# Editing an antibody Fv against a Spirochaetota cytidine deaminase

The binder covered a surface of this cytidine deaminase where β-strands presented nonpolar side chains, bordered by loops with exposed backbone groups and helices carrying charged residues.

Target sequence: MIDFAVEAGRKSYSPYSQFRVGAALLTASGNVFTGCNIENRSYSPTVCAERVAIFKAVSESESDIIALAVVGLDCDYPLPPCGVCRQVLSEFSKNAVVIMAGRDTSVFKTATISDLLPFDALDDLKV

Starting design: VH: EVQLVQSGAEVKKPGSSVKVSCKASGGTSPGYIISWVRQAPGQGLEWMGGILSRSGTTNYAQKFQGRVTITADESTSTAYMELSSLRSEDTAVYYCARRDLIGPEIESWGQGTLVTVSS VL: NFMLTQPHSVSESPGKTVTISCTRSSGSIRGYGVYWYQQRPGSAPTTVIYRNDQRPSGVPDRFSGSIDSSSNSASLTISGLKTEDEADYYCQSTGLNPTRLVFGGGTKLTVL

Computed backbone of the complex, before any changes:
């Protein structure tokens, strides 16, 4: 998973922050979908690598997500997903494992999406 | 490093079934793939199928579809491969291999299980 | 679907350097990770390279892996050849489903 995320992050469109992020997710069928961050000059329309990967998978009718890796290619610590990405991932899984890494991919952290989004007030609204 | 220990050698008759076990010890991972690969005498490695640890989803090579069943018991850290309707050409060494998909990926191999199919 | 093509055999003298190639028939070889396995006669395979160019702990640094995107191939290079390196070597990769493994046909390395 980390390797797929690293390779995806090399394609980052990040001219404003110069901070490359790659993501890779694994679906229950065993397919991998990848994404990179795609920045916008007004900032708020920026799409995170994790959401690019999720949107690609769901657009291909693959929404049962079992794992997601996020890698910050330009940071010295395991990069956690932002709150918006946690909320979006939580729509498609309670127990997906999130793998978080920085430029030294031998150092990583793991957590479940439920650990990363505790006390989810919206959880009961999921179909 | 994960270590994989397989069940012992078996001698089977044509038309019967064999079930090979693969027990993992050491290392922990929230997600991994167990793959089953066979090697006929003097031949290369042939992928048969695999199982995802978290979903239990299986994928099989088309050649073995309908004859192979791969299962896992997470409580015992043991995977199983069952091959039915055995033929003499199924005589091979059967390996399990494990890849950690969540963290750094390192393939670990079991010692192999010789299955001999003879009349 | 894709295939990985390896030479059937290679040979070289002790102390020299050998390179074993692995060519992917379709899709980029870089995007999916390449693994190299060593299998000595009568033994199970062992991993000598993972993720294109990484060595597991305990594998000598004279083993190296590389990717050539222009020829869509991977290479295993063994320098300072020893007689104990005589074995069969397999490359392996996947497509977008990492549960579906594809092996090269294997390469017999003879150290003369």
């Amino acid at each position: 998973m980390i390797d797929f995320a690293v390779e995806a992050g090399r394609k980052s469109y990040s001219p404003y922050s110069q901070f490359r992020v790659g993501a890779a997710l694994l679906t229950a069928s065993g397919n991998v979908f990848t994404g990179c961050n795609i920045e916008n000059r007004s900032y708020s329309p920026t799409v995170c690598a994790e959401r690019v990967a999720i949107f690609k998978a769901v657009s291909e009718s693959e929404s049962d997500i079992i794992a997601l890796a996020v890698v910050g290619l330009d940071c010295d610590y395991p990069l956690p997903p932002c709150g918006v990405c946690r909320q979006v991932l939580s729509e498609f899984s309670k127990n997906a494992v999130v793998i978080m890494a920085g430029r030294d991919t031998s150092v990583f952290k793991t957590a479940t999406i439920s650990d990363l989004l505790p006390f989810d007030a919206l959880d009961d609204l999921k179909v | 490093e994960v270590q994989l220990v397989q069940s012992g050698a078996e001698v089977k008759k044509p038309g019967s079934s064999v079930k090979v076990s693969c027990k993992a010890s050491g290392g922990t991972s929230p997600g991994y793939i167990i793959s089953w690969v066979r090697q006929a005498p003097g031949q290369g490695l042939e992928w048969m199928g695999g199982i995802l640890s978290r979903s239990g989803t299986t994928n099989y090579a088309q050649k073995f579809q309908g004859r192979v069943t791969i299962t896992a018991d997470e409580s015992t850290s043991t995977a199983y491969m069952e091959l039915s309707s055995l033929r003499s050409e199924d005589t091979a060494v059967y390996y399990c291999a494990r890849r950690d998909l969540i963290g750094p990926e390192i393939e670990s191999w079991g010692q192999g299980t010789l299955v001999t199919v003879s009349s | 679907n894709f295939m990985l093509t390896q030479p059937h055999s290679v040979s070289e003298s002790p102390g020299k350097t050998v390179t074993i190639s692995c060519t992917r028939s379709s899709g980029s070889i870089r995007g999916y990770g390449v693994y190299w396995y060593q299998q000595r006669p009568g033994s199970a395979p062992t991993t000598v390279i993972y993720r294109n160019d990484q060595r597991p702990s305990g594998v000598p640094d004279r083993f190296s892996g590389s990717i050539d995107s222009s020829s869509n191939s991977a290479s295993l290079t063994i320098s300072g050849l020893k007689t104990e390196d005589e074995a069969d070597y397999y490359c392996q990769s996947t497509g977008l489903n990492p549960t579906r493994l594809v092996f090269g046909g294997g390469t017999k390395l003879t150290v003369l």

Residues are numbered sequentially along each chain, not by an antibody convention. All structures and outcomes here were predicted by computer, and none was measured.

At the start, the heavy chain lay over target Leu26, Ile66, Val97 and Ile99. The light chain met target Asp3, Phe4 and Glu7 on the N-terminal helix, along with the stretch around target Val32. Each variant was made from, and compared with, the best design so far, called the current lead.

## Heavy-chain Leu101 to Lys, Ile102 to His and Pro104 to Gly

The predicted verdict on these CDR-H3 edits was a severely impaired binder. Heavy-chain Leu101 had rested on target Leu26 and made a backbone hydrogen bond with target Met1. Heavy-chain Ile102 had covered target Ile99 and Thr110, while the proline had no steady contact. The variant could not be placed reliably. Putting polar groups against nonpolar surface was a plausible cause, though no single edit could be blamed.

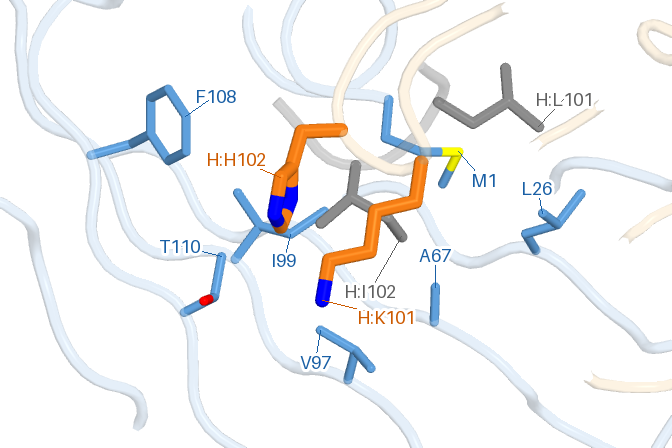
Heavy-chain Leu101 to Lys and Ile102 to His, laid onto the earlier pose near target Met1, Leu26 and Ile99, with old side chains gray, new ones orange and target residues blue. Throughout, dashed lines are the polar contacts of just the one model drawn; only those that persist from model to model count as bonds in the text.

## Heavy-chain Leu52 to Thr

Owing to this CDR-H2 edit, the modelled complex weakened greatly. The leucine had packed against target Leu26 and Ile66, and with threonine no dependable pose emerged. Being shorter, β-branched and more polar, threonine probably covered that patch poorly.

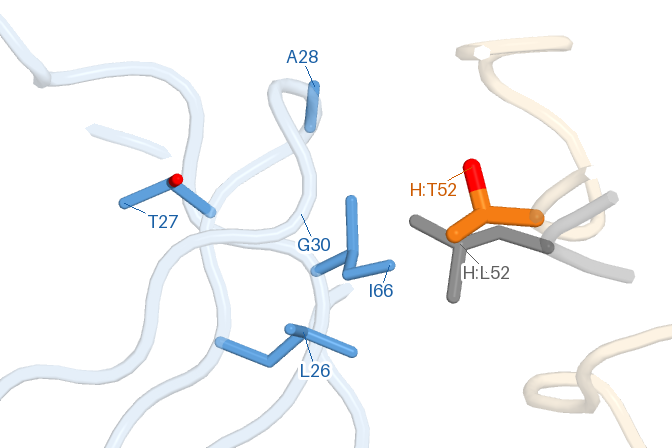
Heavy-chain Leu52 to Thr beside target Leu26 and Ile66.

## Heavy-chain Gly31 to Ile

Modelled next was isoleucine in CDR-H1, and it appeared to enhance binding greatly. Glycine had made no lasting contact, whereas isoleucine reached target Val97, presumably burying nonpolar surface. Contacts also shifted elsewhere: heavy-chain Pro30 and Arg54 left that valine, and the light chain gained contacts with target Phe4 and Asn31. This variant became the current lead.

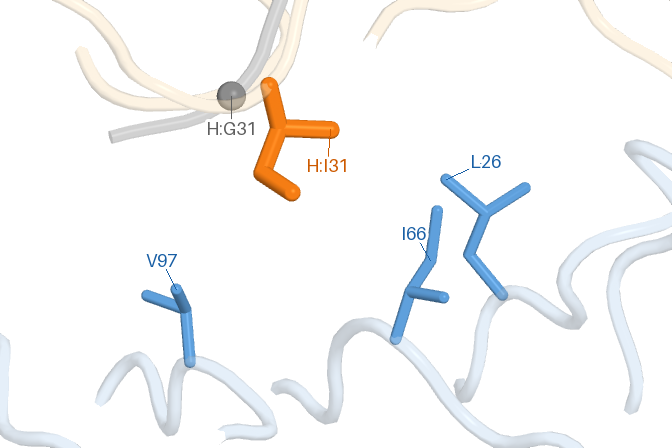
Heavy-chain Gly31 to Ile near target Leu26, Ile66 and Val97.

## Heavy-chain Ile31 to Trp

Tryptophan at the same position amounted to a large loss for predicted binding. Isoleucine had sat against target Val97, but the variant had no trustworthy placement. The rigid indole ring was probably too bulky for the site, and isoleucine stayed.

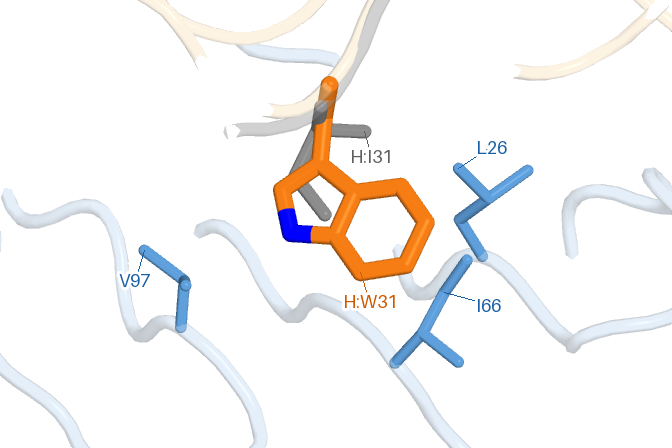
Heavy-chain Ile31 to Trp near target Leu26, Ile66 and Val97.

## Light-chain Thr99 to Ile

The binder with this CDR-L3 edit was predicted to be stronger than the current lead. Threonine had no stable contact, and isoleucine only grazed target Ser29 and Gly30, while light-chain Asn97 lost its hydrogen bond to target Asn31. These contacts did not explain the gain. The edit was carried forward.

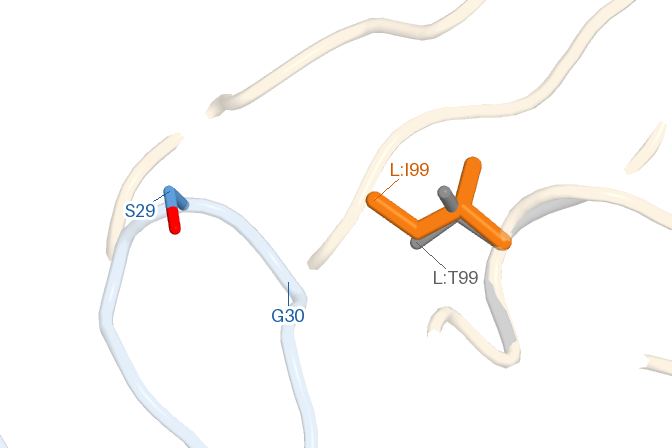
Light-chain Thr99 to Ile beside target Ser29 and Gly30.

## Heavy-chain Leu52 to Ile and Gly103 to Leu, light-chain Tyr32 to Ile

Together, these edits reduced computed affinity. Heavy-chain Ile52 kept target Ile66 but lost target Leu26. Heavy-chain Leu103 gained packing against target Ile2 and Phe108, and light-chain Ile32 met target Phe4 as tyrosine had. Elsewhere, heavy-chain Ile31 left target Val97, and heavy-chain Ser55 lost its hydrogen bond to target Ala28. A β-branch at heavy-chain position 52 may have disturbed its neighbours, but that edit was not isolated. None was kept.

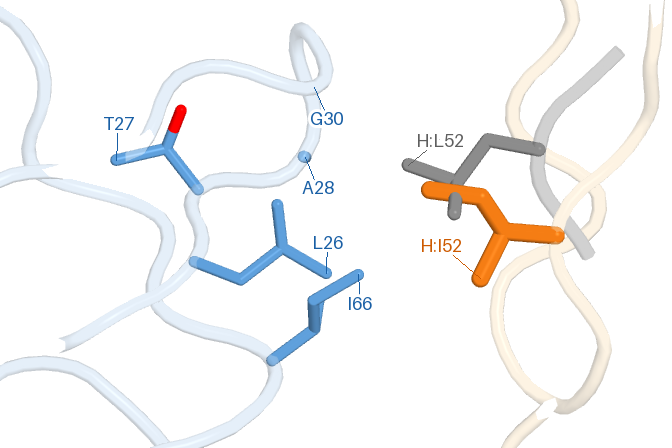
Heavy-chain Leu52 to Ile near target Leu26, Ala28 and Ile66.

## Heavy-chain Leu52 to Thr and Asn59 to Ser, light-chain Gly31 to Leu

For this combination, the computed verdict was a much poorer binder. The heavy-chain leucine had contacted target Leu26 and Ile66, whereas the asparagine had only brushed target Ser29 and the light-chain glycine the target's N-terminal helix. No reliable pose remained. Threonine had been very damaging alone and could account for the result, so little could be learned about the other edits.

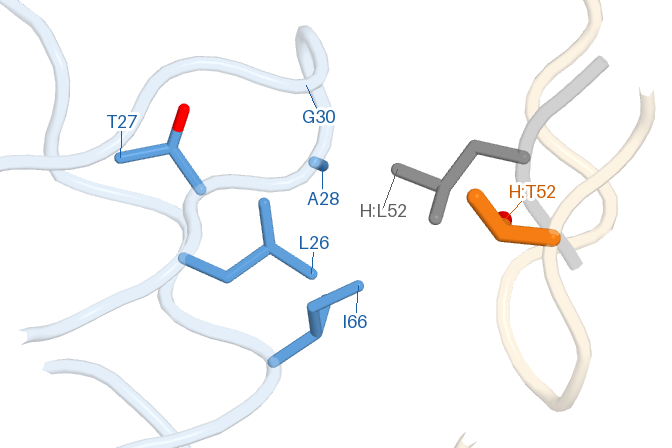
Heavy-chain Leu52 to Thr near target Leu26, Gly30 and Ile66.

## Light-chain Gly31 to Glu and Leu96 to Arg

With this pair of edits, the predicted complex strengthened. Light-chain Glu31 formed a salt bridge with target Lys11, on the helix that glycine had merely skimmed. Light-chain Arg96 kept leucine's backbone hydrogen bond with target Val32, exchanged packing on target Phe4 for target Asn31, Val32 and Phe33, and paired with target Glu60. Complementary charges offered a likely explanation, though the credit could not be divided. Both edits entered the current lead.

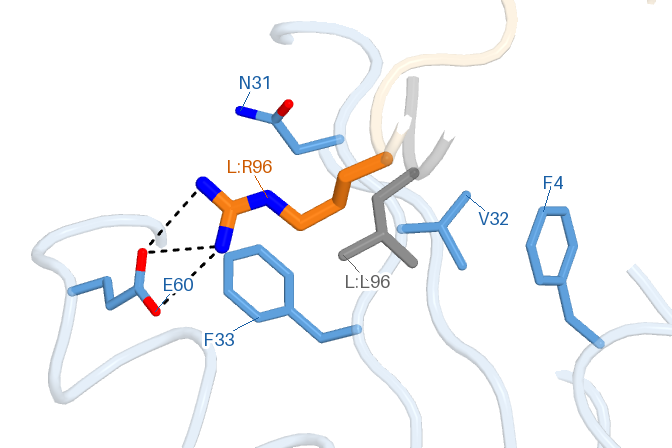
Light-chain Leu96 to Arg among target Phe4, Val32, Phe33 and Glu60.

## Light-chain Arg96 to Gly

Removing the arginine side chain appeared to leave modelled binding unaffected. Its packing and its salt bridge to target Glu60 vanished, but the backbone bond to target Val32 survived, and light-chain Asn97 regained its bond to target Asn31. A side chain with many contacts can therefore be dispensable, which hinted that light-chain Glu31 had mattered more in the preceding pair. The current lead kept arginine.

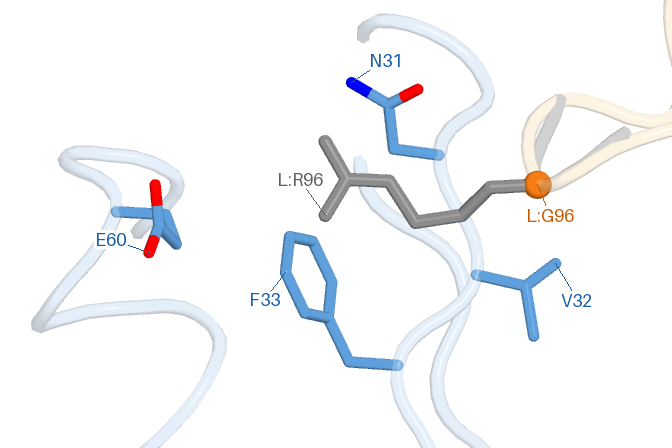
Light-chain Arg96 to Gly near target Val32, Phe33 and Glu60.

## Heavy-chain Glu105 to Arg, light-chain Arg96 to Leu

These edits were a loss for predicted binding. Heavy-chain Glu105 had hydrogen-bonded to the backbone of target Met1, and its replacement found no steady partner. Light-chain Leu96 retained only the backbone bond to target Val32. Since glycine had been tolerated there, the heavy-chain charge reversal was the likelier cause. Neither edit was retained.

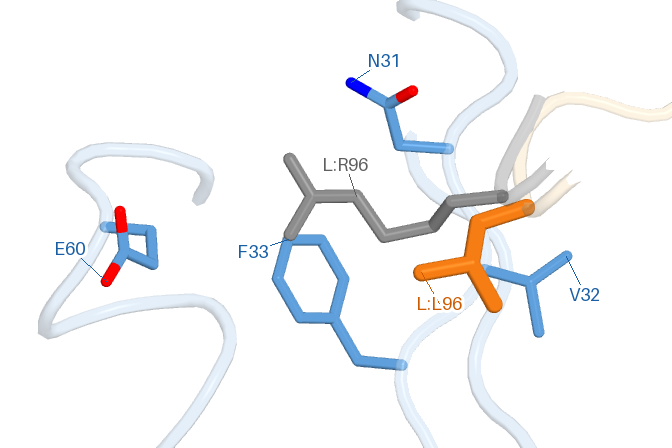
Light-chain Arg96 to Leu near target Asn31, Val32 and Glu60.

## Heavy-chain Ser55 to Thr

This CDR-H2 edit was neutral for computed affinity. Threonine still touched target Ala28 and reached target Ile66, but lost serine's hydrogen bond to the alanine backbone. Heavy-chain Ile31 also left target Ala67, and heavy-chain Leu52 left target Leu26. Gains and losses may have cancelled, and serine stayed.

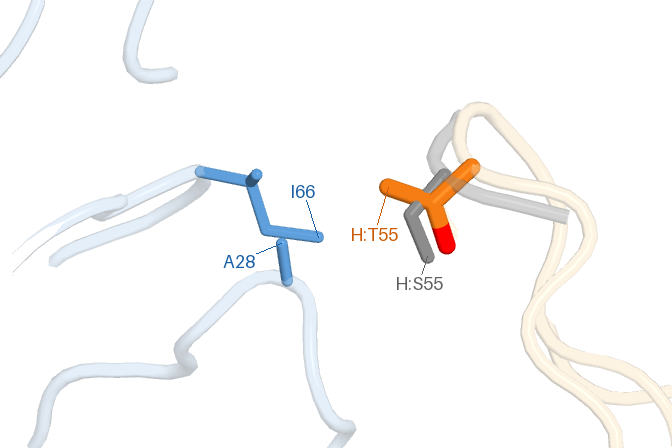
Heavy-chain Ser55 to Thr beside target Ala28 and Ile66.

## Heavy-chain Glu107 to Met, light-chain Gln54 to Lys and Pro98 to Ile

The binder with these edits was predicted to be stronger than the current lead, and replaced it. Light-chain Lys54 turned a hydrogen bond with target Asp3 into a salt bridge. Where proline had packed only against target Val32, light-chain Ile98 also reached target Phe4 and Leu26 and made a backbone hydrogen bond with target Gly30. Unlike proline, isoleucine has a backbone NH to donate, which may have allowed that bond. Heavy-chain position 107 had no steady contact before or after. The light-chain edits were plausible contributors, but neither was tried alone.

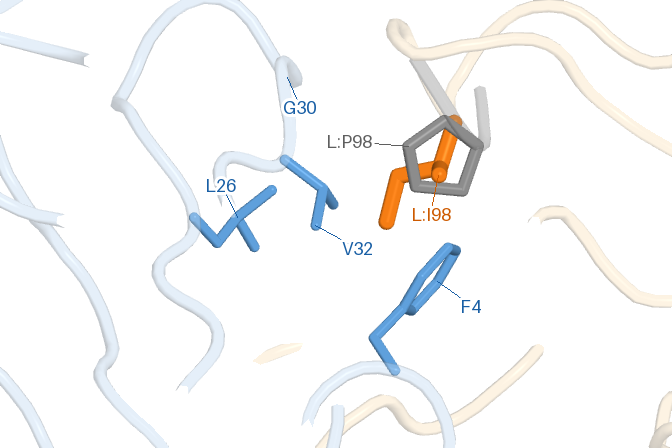
Light-chain Pro98 to Ile among target Phe4, Leu26, Gly30 and Val32.

## Heavy-chain Leu101 to Val, light-chain Arg30 to His

The predicted verdict on this pair was an equivalent binder. Valine preserved the backbone bond to target Met1 and added packing against target Leu26. Histidine lay against target Glu7, as arginine had, and added a hydrogen bond to it. Heavy-chain Glu105, however, came near the like charge of target Asp3, perhaps offsetting those additions. The current lead was unchanged.

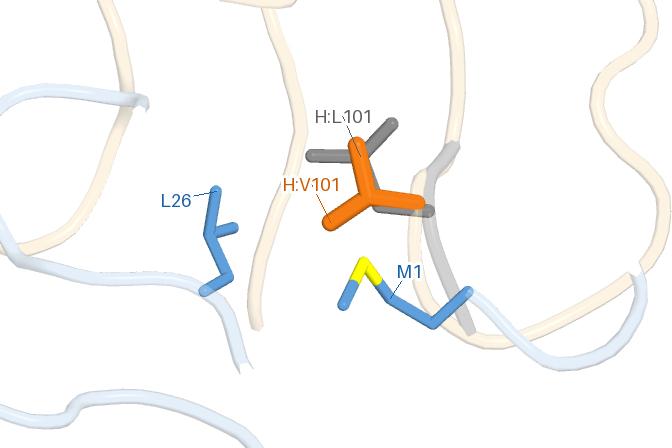
Heavy-chain Leu101 to Val beside target Met1 and Leu26.

## Heavy-chain Ile31 to Met

With methionine here, the modelled complex stayed about as strong as before. Isoleucine by now touched target Ile66, Ala67 and Val97, while methionine touched target Leu26 and Ile66. Set beside glycine and tryptophan, this suggested that a medium nonpolar side chain mattered more than its exact partners. Isoleucine remained.

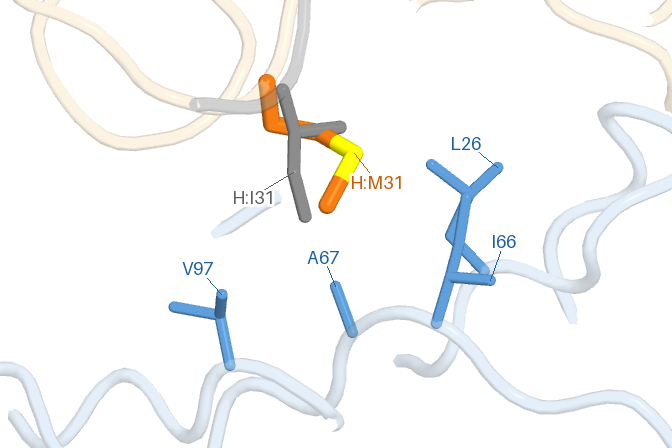
Heavy-chain Ile31 to Met among target Leu26, Ile66, Ala67 and Val97.

## Heavy-chain Leu52 to Met and Ser55 to Tyr

Modelled together, these edits appeared to leave binding about the same. Methionine extended leucine's contact with target Ile66 to target Leu26, Ala28 and Gly30. Tyrosine stayed against target Ala28 without serine's hydrogen bond. Broader packing may have balanced the lost bond, and neither edit was adopted.

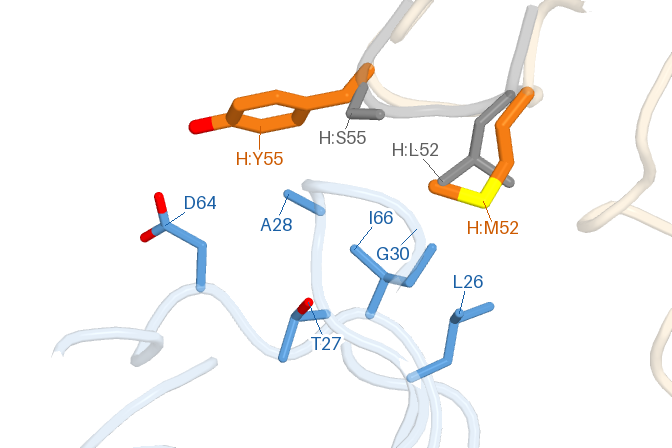
Heavy-chain Leu52 to Met and Ser55 to Tyr near target Leu26, Ala28 and Ile66.

## The final design and what the target favors

The best design overall carried heavy-chain Gly31 to Ile and Glu107 to Met, with light-chain Gly31 to Glu, Gln54 to Lys, Leu96 to Arg, Pro98 to Ile and Thr99 to Ile. It was predicted to bind far better than the start, with a confidently modelled interface.

Final design: VH: EVQLVQSGAEVKKPGSSVKVSCKASGGTSPIYIISWVRQAPGQGLEWMGGILSRSGTTNYAQKFQGRVTITADESTSTAYMELSSLRSEDTAVYYCARRDLIGPEIMSWGQGTLVTVSS VL: NFMLTQPHSVSESPGKTVTISCTRSSGSIREYGVYWYQQRPGSAPTTVIYRNDKRPSGVPDRFSGSIDSSSNSASLTISGLKTEDEADYYCQSTGRNIIRLVFGGGTKLTVL

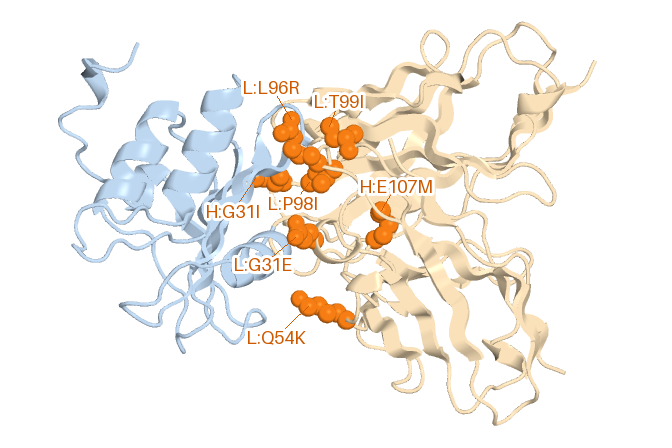
The whole final complex, with the target pale blue, the binder pale orange and side chains that differ from the start as orange spheres.

The predictions favored medium nonpolar side chains over target Leu26, Ile66 and Val97: isoleucine or methionine at heavy-chain position 31, and leucine, or possibly methionine, at heavy-chain position 52. In the light chain, they favored isoleucine at position 99 and, on evidence from combined edits, isoleucine at 98, glutamate at 31 facing target Lys11 and lysine at 54 facing target Asp3. Light-chain position 96 and heavy-chain position 101 bonded through their backbones and tolerated some side-chain change.

The predictions disfavored glycine or tryptophan at heavy-chain position 31 and threonine at heavy-chain position 52. Less directly, they argued against other β-branched residues at that second site, polar replacements at heavy-chain positions 101 and 102, and reversing the charge of heavy-chain Glu105.